# Designing a minibinder for an archaeal exosome protein

Our target was an exosome protein, or possibly one domain of it, from Candidatus Bathyarchaeota archaeon.

Target sequence: MAKQRPVQHLEINALVHATEDTERVEKAVSNLFPEGIEVPPYEAVKLEGVFGDSLSMLKWTLKNRRPATETFNNMLRGLNSLDLQQVLETLSARIDENKNMYMRLDKQKAALGVTRLGNRDSIRIKARLLVLHKADPVKRMQDHIQELTQDA

Starting binder sequence: MSKLEELEKKKKEVHKKYEKIVDKVKDKNSPLMIYLDEADFLVIMGENEEDLKMIELLIKNAKKEAKTEKDKEMVELAKEMLELQKQIIEEKKK

Structure prediction before any mutation:
């Protein structure tokens, strides 16, 4: 287990389509949280769709380093080996110049308690990384993931 | 330099201008910023036509919320990034 808390804050976003049960989307996101970390209240914003239908955008924010890091680590540990390898192989594309890391998780699988990378209608994860001025954020995250997955 | 490389470079330049404005925003949870942050996420991570259509919708909703000149500048930069992302996806099909 890495002893550093490399995630400065964590944002989680999900859509609730007009025909969806909001509680199922809430459950999907809550399943990403480890035991001992309280799920914060979310912000909800209406999004007017192309056909005049209304969608909800839900945003969870974890501003404290410990819950942000522990929740992000829980997501990474939950990925199967194939998904984790894909994250590692695409890591430079997921980290921007402001040291944010981006990941999409399958919303429907998350509602079942299964963490998988997703594409369409995903749960969107944005993690602001705390990286020393001289350090390469991609290399630091590679090391972090290696430490998380080698601790057996 | 390939056309794809030129488009990616231009997108990064536009994104840098956008992020400089966003860094100065005080309320990151306003409806405007929620729409724009999600559009930015999809410009970075989006790969398909559904993602592009969602970015268009988010920008349309953000435009209704933009009040200040800086708000409007963020919306215009988001529109520019969307157009570049459309061209990038089209170029990758060749």
């Amino acid at each position: 287990m890495a002893k550093q808390r490399p995630v400065q804050h964590l944002e989680i976003n999900a859509l609730v389509h007009a025909t969806e049960d909001t509680e199922r989307v809430e459950k999907a996101v809550s399943n990403l949280f480890p035991e001992g970390i309280e799920v914060p209240p979310y912000e909800a914003v209406k999004l007017e769709g192309v056909f005049g239908d209304s969608l909800s955008m839900l945003k969870w924010t974890l501003k404290n380093r410990r819950p942000a890091t522990e929740t992000f680590n829980n997501m990474l540990r939950g990925l199967n080996s194939l998904d984790l390898q894909q994250v590692l192989e695409t890591l430079s594309a997921r980290i921007d110049e402001n040291k944010n890391m981006y990941m999409r998780l399958d919303k429907q699988k998350a509602a079942l308690g299964v963490t998988r990378l997703g594409n369409r209608d995903s749960i969107r994860i944005k993690a602001r990384l705390l990286v020393l001025h001289k350090a390469d954020p991609v290399k630091r995250m590679q090391d972090h993931i290696q430490e998380l997955t080698q601790d057996a | 330099m390939s056309k794809l490389e030129e488009l990616e470079k231009k997108k990064k330049e536009v994104h840098k201008k956008y992020e400089k404005i966003v860094d100065k925003v005080k309320d990151k949870n306003s409806p405007l910023m929620i729409y724009l942050d999600e559009a930015d996420f999809l410009v970075i991570m989006g790969e398909n036509e559904e993602d592009l259509k969602m970015i268009e919708l988010l920008i349309k909703n953000a435009k209704k919320e933009a009040k200040t000149e800086k708000d409007k500048e963020m919306v215009e930069l988001a529109k520019e990034m969307l157009e570049l992302q459309k061209q990038i996806i089209e170029e990758k099909k060749k």

Every structure and outcome here was predicted by computation, and none was measured.

## 1. Y35I and F41W

We began with two replacements in the binder's second helix, Y35I and F41W, and the design ranked higher. Tryptophan kept phenylalanine's contacts with target Y102, R104, R124 and I125, reached M103, and hydrogen-bonded to the I125 backbone. Isoleucine still touched target V45 and L47, but gave up M57 and a hydrogen bond to the K46 backbone. The pair became our parent sequence.

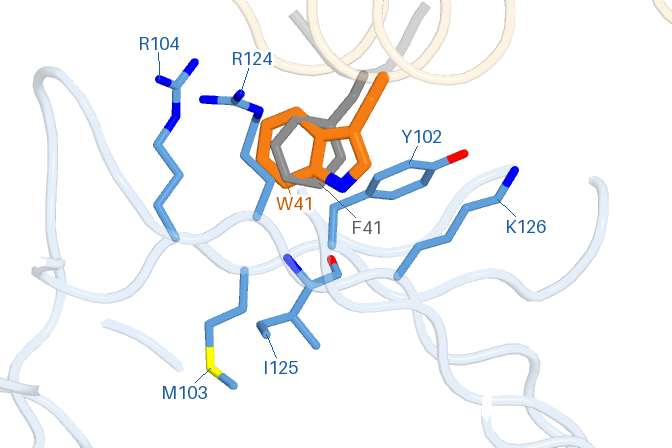
F41W beside target Y102, R104, R124 and I125, with the old side chain gray, the new one orange and target residues blue. Each close-up shows one of several predicted models, with close polar atoms joined by dashes; the text counts only contacts that most of the models share.

## 2. W41F and L57I

Combining W41F with L57I was expected to reduce affinity. Either side chain at binder position 57 rested against target G49 and V50, whereas phenylalanine lost target M103 and, lacking a ring NH, the bond to I125. That pointed toward tryptophan as the difference, without isolating it. We kept the parent sequence.

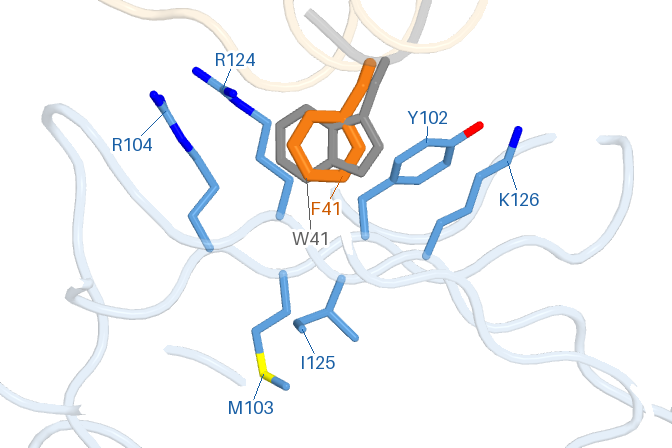
W41F among target Y102, M103, R104, R124 and I125.

## 3. M45A and E90A

M45A and E90A were predicted to be tolerated, with no real gain, and neither was retained. Alanine 45 still touched target Y102, although the backbone hydrogen bond to target R104 disappeared. Binder position 90, in the fourth helix, had no lasting contact before or after.

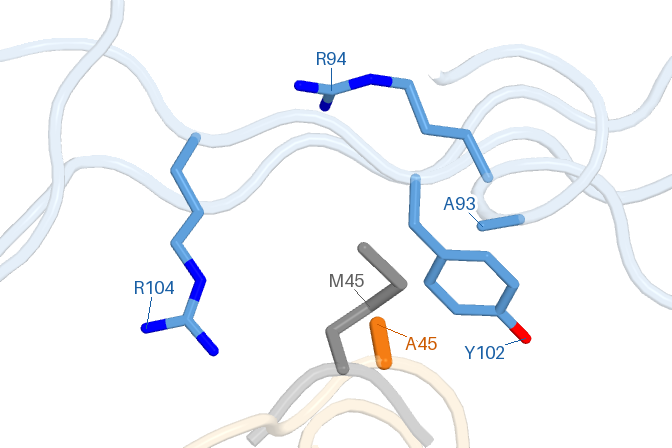
M45A near target R94, Y102 and R104.

## 4. P31V

P31V ranked level with the parent sequence, which stayed. Early in the second helix, proline and valine both lay against target V45, so either small nonpolar side chain apparently sufficed.

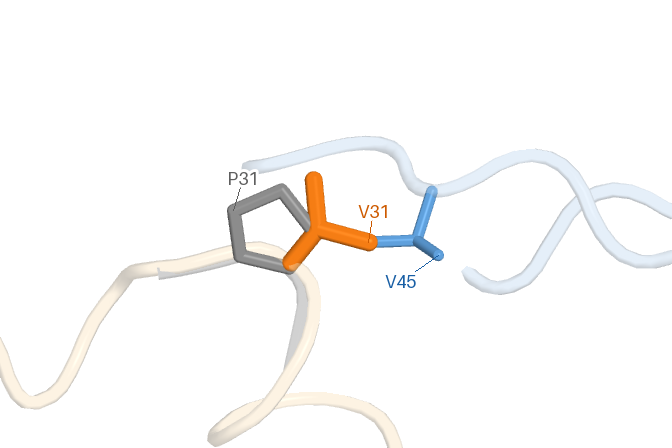
P31V next to target V45.

## 5. E38S and I44V

The design with E38S and I44V also ranked about the same and was set aside. Serine traded glutamate's salt bridge to target R124 for a hydrogen bond, losing the bond to target N13 but still touching M57. Valine, like isoleucine, met target Y102. The salt bridge therefore looked dispensable.

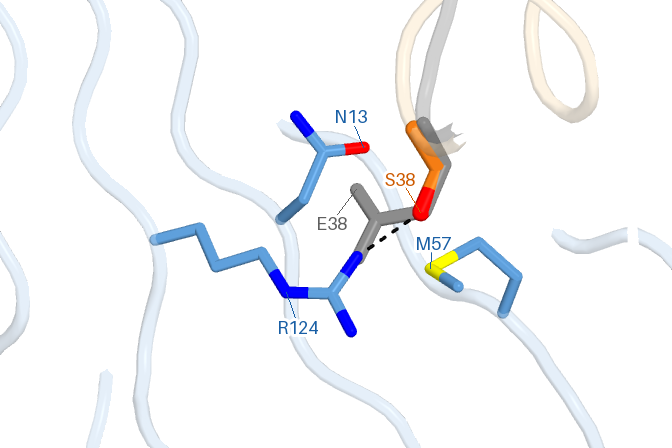
E38S with target N13, M57 and R124.

## 6. H15R

H15R, in the first helix, was predicted to be advantageous. In the parent sequence, histidine had no persistent partner. Arginine formed salt bridges with D96 and E97 on a target loop and hydrogen-bonded to target Y102. A long, positive side chain seemed well matched to this acidic patch, and we carried it forward.

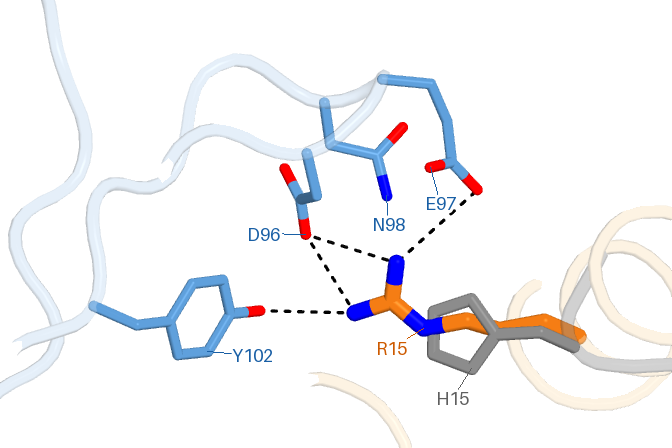
H15R beside target D96, E97 and Y102.

## 7. K12M and L42K

Together, K12M and L42K were predicted to be severely damaging, and we dropped them. The binder adopted a different pose. Methionine lacked lysine's contact with target E97, and position 42, which had only grazed target R104 and R124, now held a positive charge near target R120. Repulsion in this arginine-rich region was one possible cause.

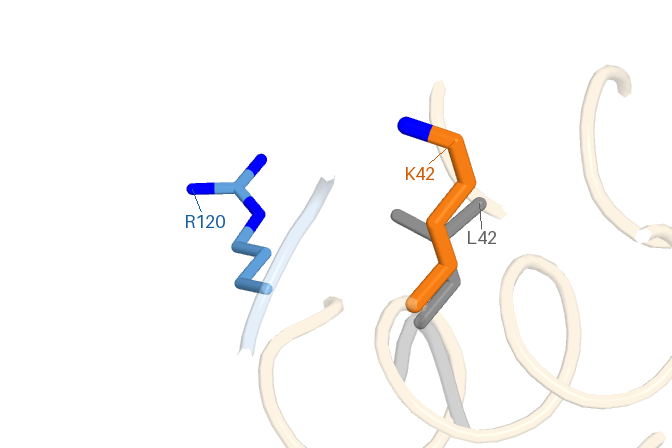
L42K near target R120, with the old binder superimposed on the new pose.

## 8. E19D and E38R

With E19D and E38R, the design ranked far lower and was discarded. Aspartate preserved the hydrogen bond to target N98. Arginine added packing against target N13 and L15, but put a positive charge beside target R124, and the binder's R15 lost its bridge to target E97. Since serine had been tolerated at position 38, arginine's charge or bulk was a likelier problem than the missing glutamate.

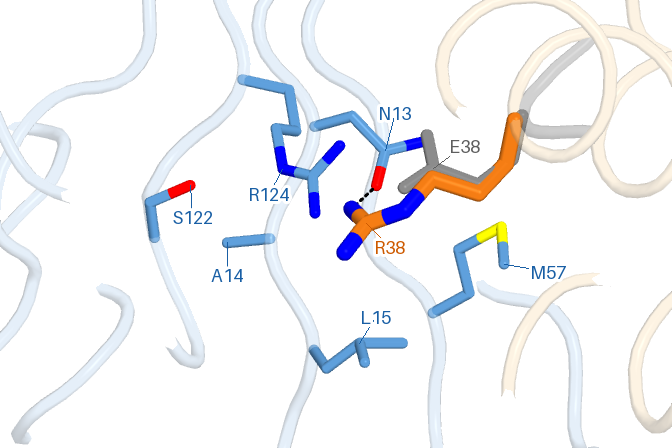
E38R among target N13, L15, M57 and R124.

## 9. K12R and E19A

K12R with E19A left predicted affinity essentially unchanged, so the parent sequence stood. Arginine lay against target E97 as lysine had, while alanine gave up the hydrogen bond to target N98. That bond apparently contributed little.

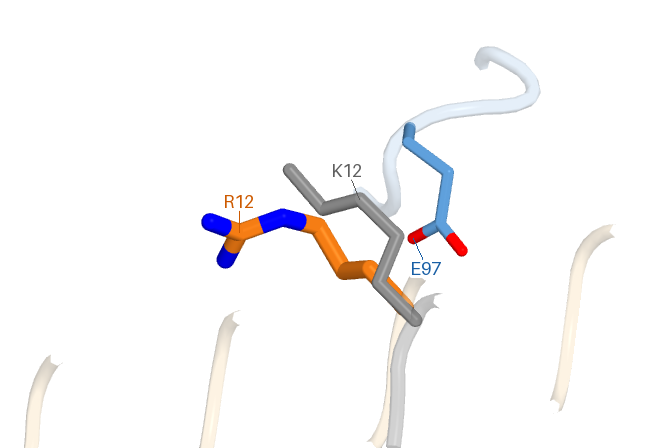
K12R next to target E97.

## 10. W41E and L42E

W41E and L42E were expected to reduce affinity sharply and were not kept. No reliable pose emerged, so we had no new contacts to read. Glutamates might seem natural partners for target R104 and R124, but they probably could not replace tryptophan's broad packing across that surface.

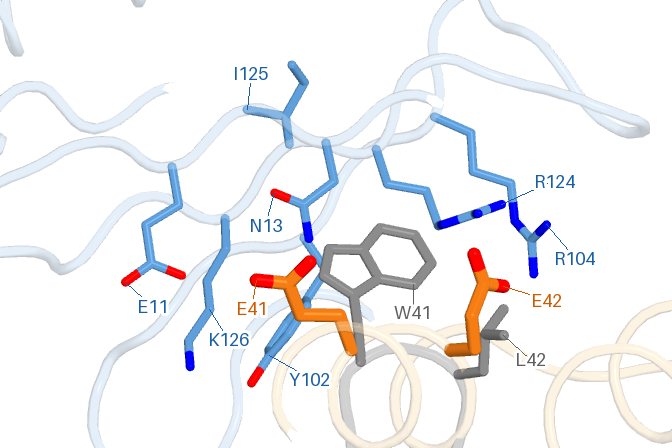
W41E and L42E near target Y102, R104, R124 and I125, with the variant superimposed on the earlier pose.

## 11. E38P

E38P alone ranked far lower, and we left it behind. Proline held none of glutamate's contacts with target N13, M57 or R124. The pose shifted, and the binder's W41 came away from target M103 and R104. Proline has no backbone NH to support a helix, so it plausibly distorted this one.

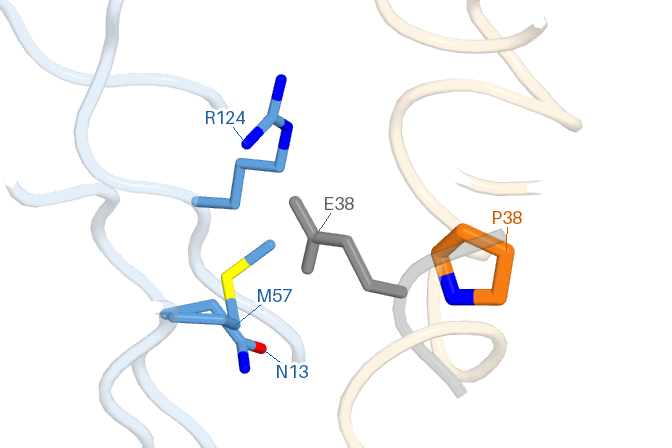
E38P with target N13, M57 and R124.

## 12. D40N, M45N and N48T

The replacements D40N, M45N and N48T were predicted to be highly damaging and were rejected. In the altered pose, none had a lasting target contact. Binder D40 and N48 had only brushed the target, whereas M45 had packed against target R94 and Y102. Alanine had been tolerated there, so asparagine's polarity or weak helix preference may have mattered, though we could not separate the three changes.

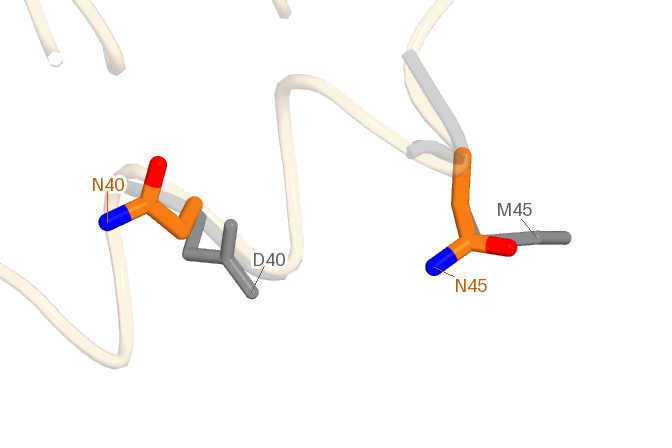
M45N and D40N, with the old binder superimposed on the new pose and no target residue close enough to draw.

## 13. E38A, I44Q and L58F

E38A, I44Q and L58F were together expected to enhance affinity. Alanine kept only the contact with target M57, and glutamine still lay against target Y102. In the third helix, leucine had touched just target M57, but phenylalanine also reached L15, L47 and R124. Shrinking one side chain while enlarging another may have improved the fit on this largely hydrophobic patch. All three entered the parent sequence.

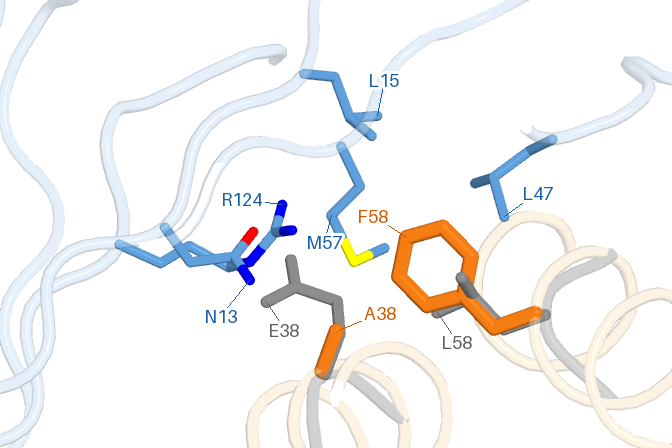
E38A and L58F among target N13, L15, L47, M57 and R124.

## 14. R15P and D40N

R15P with D40N ranked lower and was not adopted. Proline lost arginine's links to target D96, E97 and Y102, and binder E19 let go of target N98. Asparagine 40 lost only glancing contacts. This fitted the earlier gain from arginine, although proline may also have disturbed the first helix.

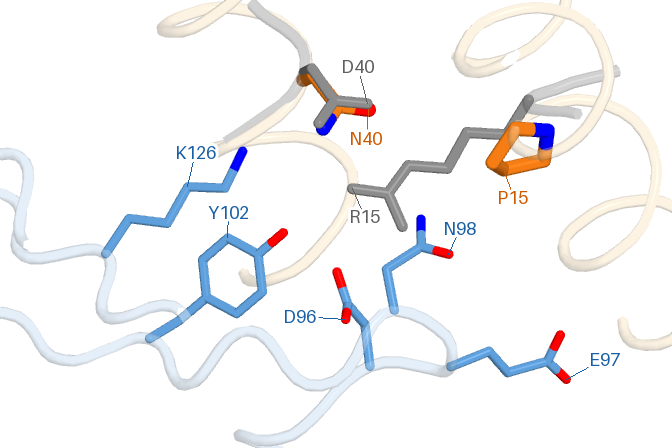
R15P and D40N near target D96, E97, Y102 and K126.

## 15. F58W

F58W was predicted to be tolerated but no better, so phenylalanine stayed. Tryptophan kept target L15, L47 and M57 and exchanged R124 for L55, while binder M54 lost touch with target L15. The larger ring seemed simply to redistribute the packing.

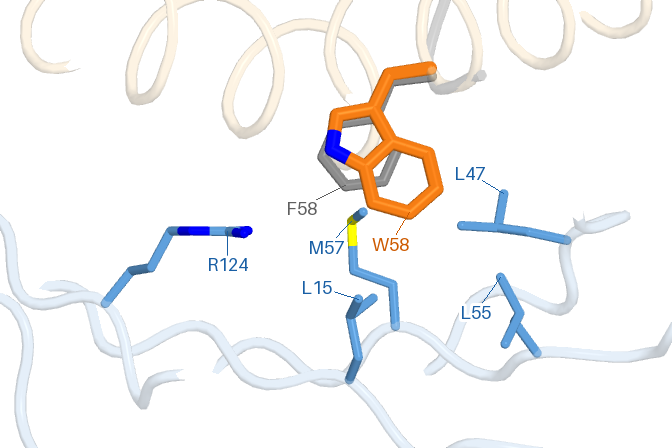
F58W among target L15, L47, L55, M57 and R124.

## 16. R15W, D51Q and K64R

The design carrying R15W, D51Q and K64R ranked far lower and was abandoned. Its pose was too uncertain to interpret. The replacements removed the charges that had paired binder R15 with target D96 and E97, and binder D51 with target R104. Only position 64, the partner of target E48, kept its charge. Losing two charged anchors at once was a plausible explanation.

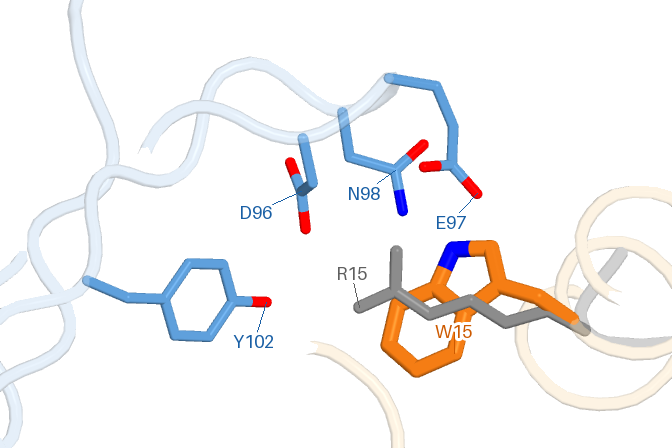
R15W near target D96, E97 and Y102, with the variant superimposed on the earlier pose.

## 17. L42M and F58Q

For L42M with F58Q, the expected loss of affinity was large, and we kept neither. The binder could not be placed with confidence. Leucine 42 had rested against target R124, and methionine was a mild change. The stronger suspect was polar glutamine, replacing the ring that had covered target L15, L47 and M57.

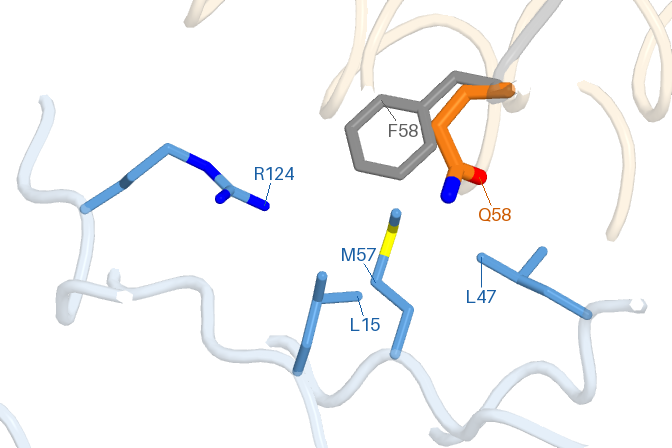
F58Q near target L15, L47, M57 and R124, with the variant superimposed on the earlier pose.

## 18. K28R, Q44E and K64V

K28R, Q44E and K64V were predicted to be damaging as a set and were not retained. In a binder loop, position 28 gained a backbone hydrogen bond to target K59. However, glutamate 44, still against target Y102, brought negative charge near target D96, and valine lost the salt bridge to target E48. Binder R15 also lost its bridge to target E97, though K12 gained one. Either the repulsion or the lost bridges could have been responsible.

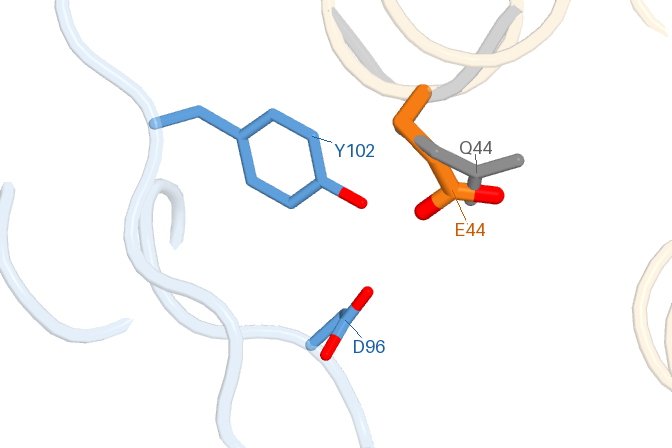
Q44E beside target D96 and Y102.

## What this target wants from a binder

The best was design 13, carrying H15R, Y35I, E38A, F41W, I44Q and L58F. It ranked far higher than the starting binder, with a confidently predicted interface.

Final binder sequence: MSKLEELEKKKKEVRKKYEKIVDKVKDKNSPLMIILDAADWLVQMGENEEDLKMIELFIKNAKKEAKTEKDKEMVELAKEMLELQKQIIEEKKK

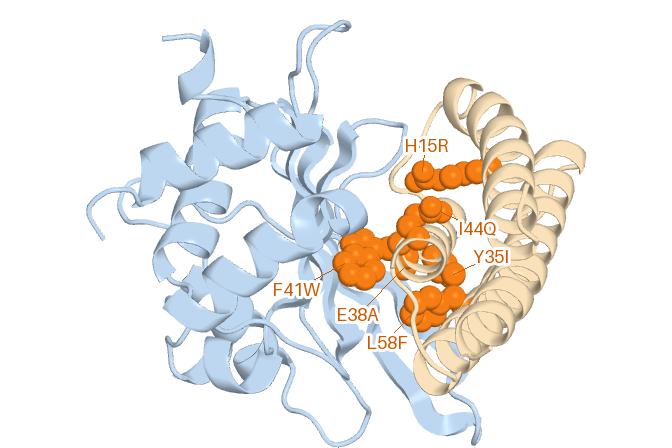
The final complex, with the target pale blue, the binder pale orange and side chains changed from the start shown as orange spheres.

The predictions favored two aromatic anchors on the binder. Tryptophan at 41 spanned target Y102 to R104 and R124 to K126, bonding to the I125 backbone. Phenylalanine or tryptophan at 58 covered target L15, L47 and M57. Beside them, nonpolar binder residues 31, 34 and 35 met target V45, and position 38 needed nothing larger than alanine.

Around this core, the models favored complementary charge, most clearly arginine at 15 facing target D96 and E97. Binder E50, D51 and K64 paired with target R120, R104 and E48, respectively, though none was tested alone.

The predictions argued against proline at 38. Less directly, because these came with other replacements, they disfavored proline or tryptophan at 15, positive charge at 38 or 42, negative charge at 44, asparagine at 45, and polar side chains in place of either aromatic anchor.